Mutations in a minibinder against Ybl33

The target was Ybl33 from Escherichia.

Target sequence: MVTNPQIPLIGLYVSKVNPSNRIVVTNVHIVKDDDDEPGDLPFYLVTFVNEGDEDDMSAPSWELDPDEWEQLVDEKLFMRVEQPS

Starting binder: SNAEREEAIRIRERVERYLKSIKELAPEVISLLREKFSISSISSNRIHKLNMAINLLKEVRASGDYSSSSVLTNARYSKLKLKYLKEQIEAQ

In silico complex, binder last:
């Protein structure tokens, strides 16, 4: 339940618009800069693949900055799926 | 007011620094890609994003709007993406 909406979590995301559209965020990289100031939003790069391609080095992957990721999430209504435990 | 003018100047100075960095980084990244990879092995998405960063520089200079927080964020993100891409290529 508790998440940091500014920094995406690693895991499976499923589109509510098209539930067969399933992606896995495999890495989130924070980039820092000497010109950063207090209050600047974190700049991250999200890497994701289609579900099932996590270990396939030849499969396509995507790398999005925060604006691109948020736009994708808003357009496709991606929701992170909690893993059963 | 003086406070509003000083804040606009400060934002403009930040934007100008980021745009200057983009102007310097983009050709360095292009040169590294050409040196280390054939054109056919370079992701077209990365080349497209390099060109979009250069176009941001041109559009901001043409519009003259250096003082909005959205331009600042766009310029900052464009610099940071190029910086990261340069670091990735150099690590190979």
């Amino acid at each position: 339940m508790v998440t940091n909406p500014q920094i995406p979590l690693i895991g499976l995301y499923v589109s509510k618009v098209n539930p067969s559209n399933r992606i896995v965020v495999t890495n989130v990289h924070i980039v820092k800069d000497d010109d950063d100031e207090p209050g600047d939003l974190p700049f991250y790069l999200v890497t994701f693949v289609n579900e099932g391609d996590e270990d396939d080095m030849s499969a396509p992957s995507w790398e999005l900055d925060p604006d691109e990721w948020e736009q994708l999430v808003d357009e496709k209504l991606f929701m992170r799926v909690e893993q059963p435990s | 007011s003086n406070a509003e003018r000083e804040e606009a100047i400060r934002i403009r100075e930040r934007v100008e620094r980021y745009l200057k960095s983009i102007k310097e980084l983009a050709p360095e990244v292009i040169s590294l890609l050409r040196e280390k990879f054939s054109i056919s092995s370079i992701s077209s998405n990365r080349i497209h994003k390099l060109n979009m960063a250069i176009n941001l520089l041109k559009e901001v200079r043409a519009s003259g709007d250096y003082s909005s927080s959205s331009v600042l964020t766009n310029a900052r993100y464009s610099k940071l993406k190029l910086k990261y891409l340069k670091e990735q290529i150099e690590a190979q």

All structures and effects on binding described here were computed, and none was measured.

1. Mutating binder arginine 14 to tyrosine, in helix 1, was predicted to be harmful relative to the starting design. The arginine had formed salt bridges with target Glu37 and Asp40 and a hydrogen bond to the Asp35 backbone. The mutant could not be placed reliably, but a neutral ring presumably suited this acidic loop less well than a positive charge.

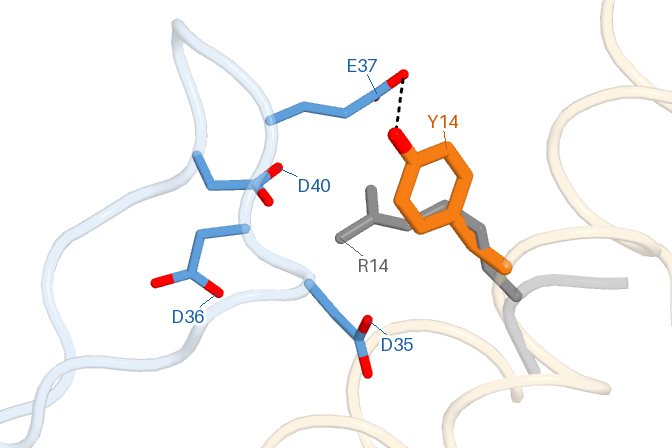
Arginine 14 to tyrosine beside target Asp35, Glu37 and Asp40, with the old side chain gray, the new one orange and target residues blue. Dashes in these pictures mark polar contacts in a single prediction; a bond that most other predictions lack is treated as absent in the text.

2. Tyrosine 77 to methionine, in helix 3, was strongly disfavored by the calculation. The tyrosine had rested against target Phe43 and Asp67. No dependable model of the complex emerged, though methionine may have fallen short because it offered neither a ring for the phenylalanine nor a polar partner for the aspartate.

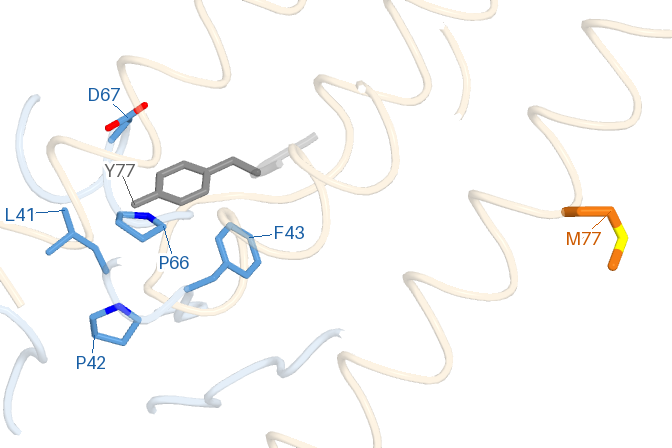
Tyrosine 77 to methionine, overlaid on the earlier pose near target Phe43 and Asp67.

3. Arginine 14 to isoleucine together with tyrosine 84 to isoleucine was computed to be very unfavorable. Besides removing the Arg14 salt bridges, this took away a helix 3 ring that had covered target His29, Val31, Leu45 and Glu63, all on strands. The mutant's position was uncertain, and the loss could not be apportioned between the mutations.

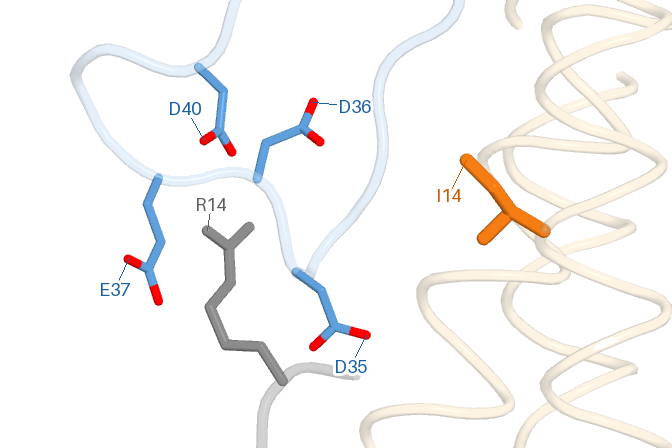
Arginine 14 to isoleucine, overlaid on the earlier pose near target Glu37 and Asp40.

4. The calculation strongly disfavored arginine 76 to glutamate. From helix 3, the arginine had paired with target Asp36 and Asp40 and hydrogen-bonded to the Leu41 backbone. A carboxylate would probably be repelled there, although there was no trustworthy structure to show it.

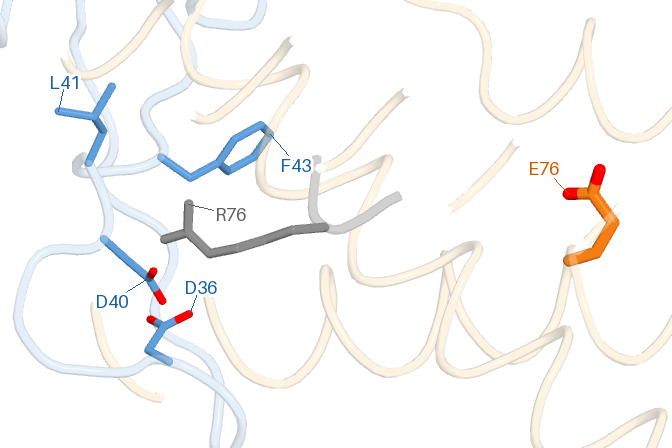
Arginine 76 to glutamate, superposed on the earlier pose beside target Asp36, Asp40 and Leu41.

5. Combining arginine 76 to tyrosine with leucine 80 to phenylalanine was predicted to be very harmful. Leu80, a turn along from Arg76, had nestled against target Val31, Asp33 and Phe43. With the binding mode unresolved, lost charge at 76 and crowding at 80 were both plausible causes.

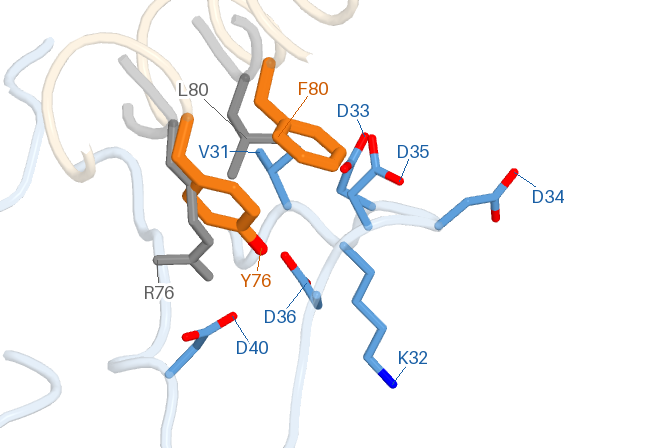
Arginine 76 to tyrosine and leucine 80 to phenylalanine, overlaid on the earlier pose near target Val31, Asp33, Asp36 and Asp40.

6. Arginine 76 to histidine with lysine 81 to valine was computed to be unfavorable. Lys81, also in helix 3, had lain against target Phe43 and formed a salt bridge with Asp65. Both replacements were shorter and largely uncharged, which may have left the acids without partners, but the mutant's contacts could not be established.

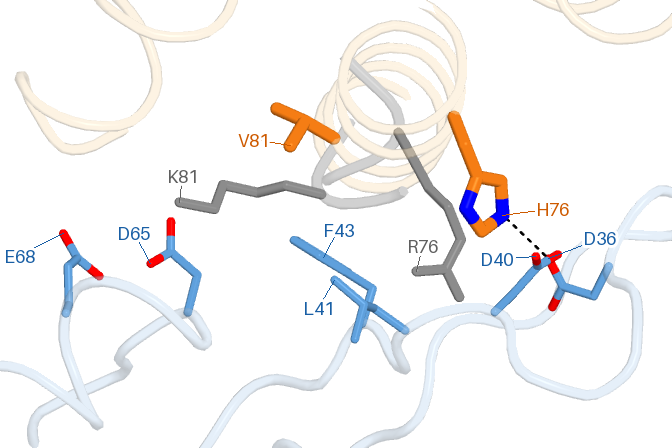
Arginine 76 to histidine and lysine 81 to valine, with target Asp36, Asp40, Phe43 and Asp65.

7. On its own, arginine 14 to leucine was predicted to be very harmful. Leucine could not reproduce the salt bridges to target Glu37 and Asp40, and the mutant had no well-defined placement. Taken with the tyrosine result, this suggested that position 14 needed charge more than hydrophobic bulk.

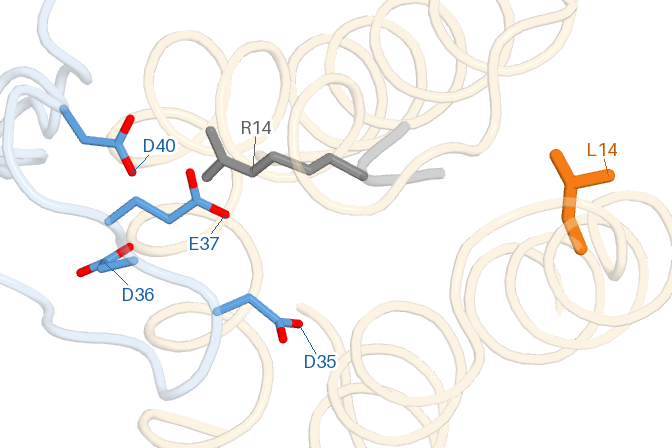
Arginine 14 to leucine, superposed on the earlier pose beside target Asp35, Glu37 and Asp40.

8. Arginine 17 to asparagine plus arginine 76 to leucine was heavily disfavored by the calculation. Arg17, in helix 1, had paired with target Asp35, so the mutant withdrew positive charge from the same acidic loop through both helix 1 and helix 3. That was a likely explanation, though the model was too uncertain to inspect and neither mutation was tested alone.

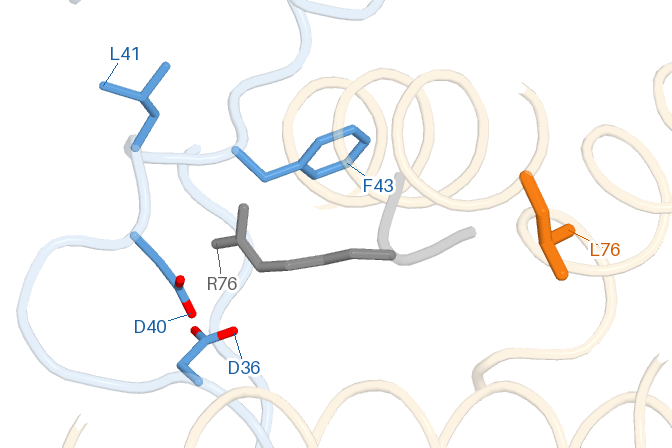
Arginine 76 to leucine, overlaid on the earlier pose near target Asp36, Asp40 and Leu41.

9. Lysine 81 to serine was computed to be very unfavorable, leaving the starting design as the running best. No reliable arrangement was obtained. Serine was probably too short to replace either the lysine's packing against target Phe43 or its reach to Asp65.

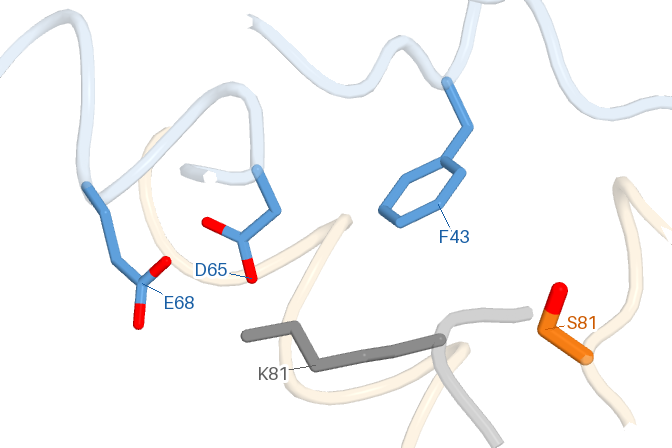
Lysine 81 to serine, superposed on the earlier pose beside target Phe43, Asp65 and Glu68.

10. Leucine 80 to methionine was predicted to be helpful, and this mutant became the running best. Methionine kept the contacts with target Val31, Asp33 and Phe43 and also reached Lys32, while binder Tyr77 gained a hydrogen bond to the target's Pro42 backbone. The longer, unbranched chain may have followed this surface more closely.

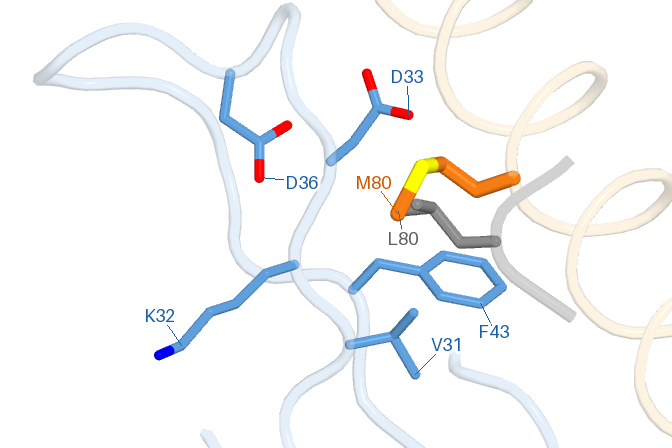
Leucine 80 to methionine, with target Val31, Lys32, Asp33 and Phe43.

11. Tyrosine 77 to lysine with lysine 81 to tyrosine was strongly favored by the calculation, and both joined Met80 in the running best. In the preceding model, Tyr77 had contacted target Pro42, Phe43 and Pro66, while Lys81 had lain against Phe43 and Asp65 and paired with Asp67. Now Lys77 lay on Phe43 and bridged to Asp65 and Asp67, and Tyr81 met target Leu45. Elsewhere, binder Arg46 gained a salt bridge to target Glu63, although helix 1 lost its hydrogen bonds to the target's Asp35 backbone. The exchange seemed to place charge and ring more suitably, but neither mutation could take the credit alone.

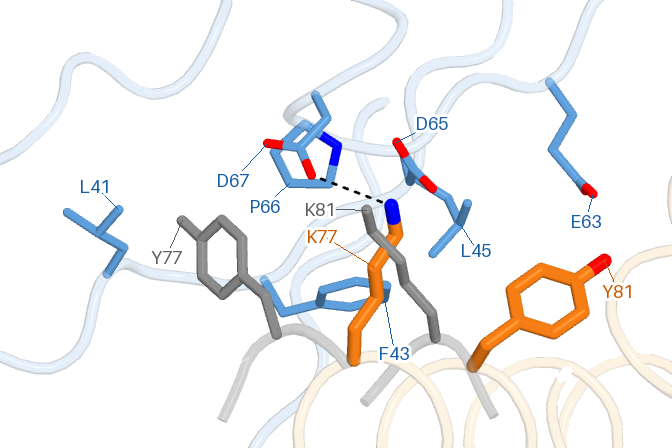
Tyrosine 77 to lysine and lysine 81 to tyrosine, with target Phe43, Leu45, Asp65 and Asp67.

12. Arginine 14 to glutamate combined with arginine 17 to alanine was predicted to be very harmful. The arginines had held target Asp35, Glu37 and Asp40 between them, whereas neither replacement kept a lasting contact. Binder Tyr18 also came away from Asp35, consistent with helix 1 losing its electrostatic hold on the loop.

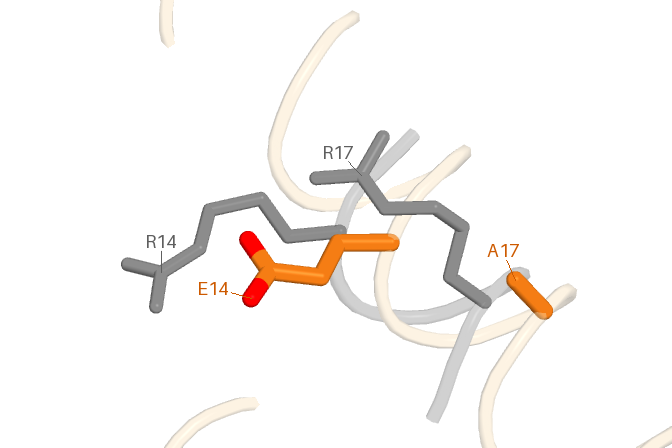
Arginine 14 to glutamate and arginine 17 to alanine, with the earlier binder overlaid on the new pose and no target residues drawn.

13. The calculation disfavored tyrosine 18 to valine. This helix 1 ring had leaned on target Asp35, which valine only grazed, presumably for lack of reach. Binder Arg14 picked up interactions with Asp35, but Arg46 and Lys49 in helix 2 lost their salt bridges, so the cost may not have been purely local.

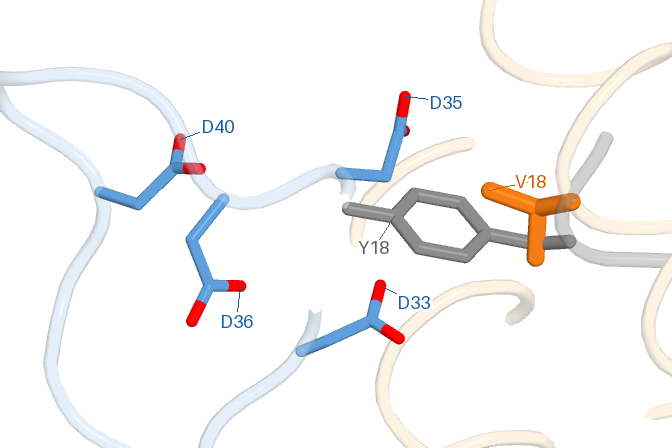
Tyrosine 18 to valine, with target Asp33, Asp35 and Asp36.

14. Asparagine 45 to arginine, in helix 2, with lysine 83 to glutamine, in helix 3, was computed to be unfavorable. Where the asparagine had only brushed target Glu63, Arg45 formed a salt bridge to it and a hydrogen bond to Ser61. Gln83 stayed against target Val31 but lacked the lysine's salt bridge to Asp33 and hydrogen bond to the Lys32 backbone. Binder Arg46 and Lys49 also lost their salt bridges, and the losses apparently outweighed the gains.

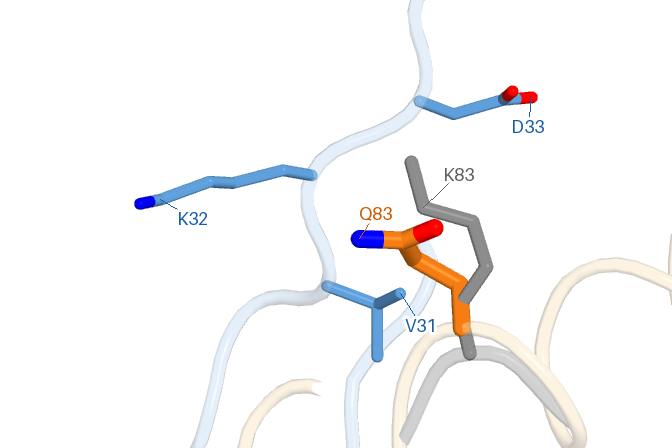
Lysine 83 to glutamine, with target Val31, Lys32 and Asp33.

15. Tyrosine 81 to arginine was predicted to be very harmful. The arginine lay against target Phe43 and paired with Asp65 and Asp67, but the tyrosine's contact with Leu45 was gone. Binder Lys77 also parted from target Asp65, and binder Tyr84 from target His29. With Lys77 already serving these acids, another cation probably competed for them while giving up useful packing.

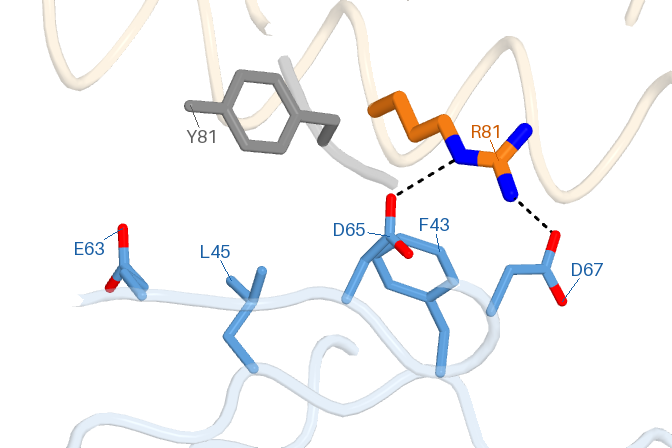
Tyrosine 81 to arginine, with target Phe43, Leu45, Asp65 and Asp67.

16. Methionine 80 to glycine was disfavored by the calculation. Packing against target Val31, Asp33 and Phe43 dwindled to marginal contact with Val31 and Phe43, and binder Lys77 and Lys83 lost their respective bridges to target Asp65 and Asp33. Glycine likely left a gap and may have loosened the helix, which new hydrogen bonds from binder Tyr18 did not offset.

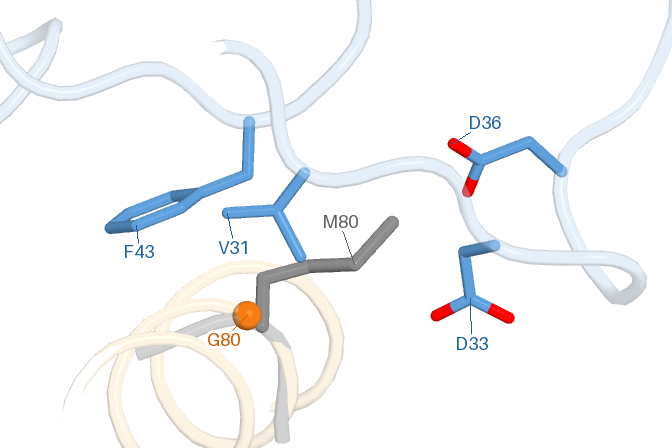
Methionine 80 to glycine, with target Val31, Asp33 and Phe43.

17. Lysine 49 to arginine with lysine 83 to glutamine was computed to be very unfavorable. Arg49 preserved the salt bridges to target Asp65 and Glu68, while Gln83 again gave up the bonds to Lys32 and Asp33. Binder Lys79 lost its packing on target Asp33 and its bridge to Asp35, and binder Lys77 its bridge to Asp65. Suspicion fell on Gln83, shared with mutant 14, but it was never tested alone, and the contacts did not clearly explain the larger penalty here.

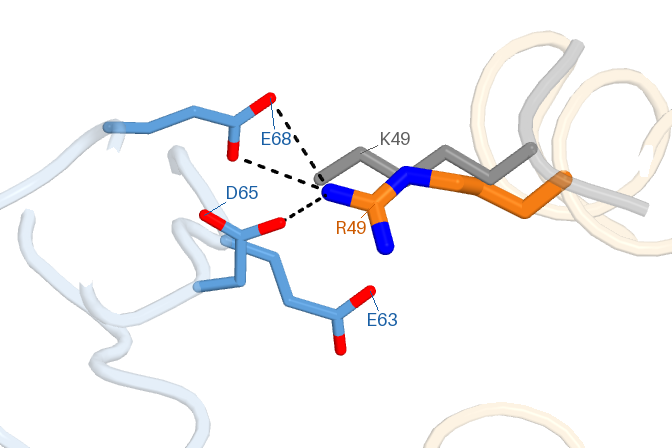
Lysine 49 to arginine, with target Glu63, Asp65 and Glu68.

The best design overall was mutant 11, carrying leucine 80 to methionine, tyrosine 77 to lysine and lysine 81 to tyrosine. The calculation strongly favored it over the start and modelled its interface with confidence.

Final binder: SNAEREEAIRIRERVERYLKSIKELAPEVISLLREKFSISSISSNRIHKLNMAINLLKEVRASGDYSSSSVLTNARKSKMYLKYLKEQIEAQ

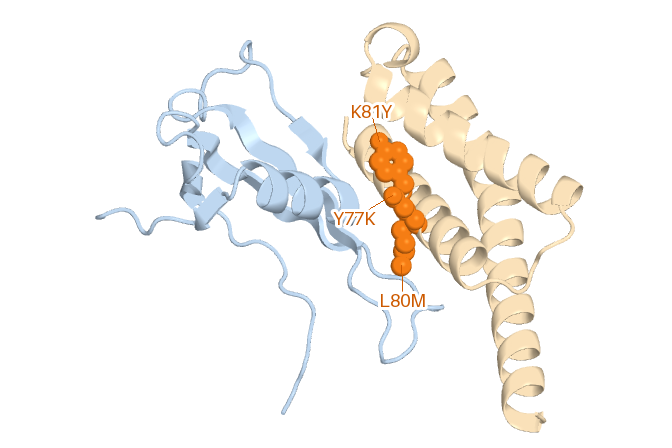
The final complex, with the target pale blue, the binder pale orange and side chains that differ from the start as orange spheres.

The predictions favored a binder that met this target's acidic loops with long, positively charged side chains. Binder Arg14, Arg17, Arg76, Lys79 and Lys83 lined the target loop from Asp33 to Asp40, with single mutations giving the clearest support for Arg14 and Arg76. Binder Arg46, Lys49 and Lys77 served target Glu63, Asp65, Asp67 and Glu68. The target's strands called for packing instead: a flexible hydrophobic methionine at binder position 80 against Val31 and Phe43, and tyrosines at 81 and 84 over Leu45. In helix 1, tyrosine was preferred to valine at 18, against target Asp35.

The calculations argued against removing or reversing the charges facing the loops, shrinking the side chains at 18, 80 or 81, or putting methionine at 77. Nor did they reward positive charge everywhere: with lysine at 77, they much preferred tyrosine to arginine at 81, despite the salt bridges the arginine made.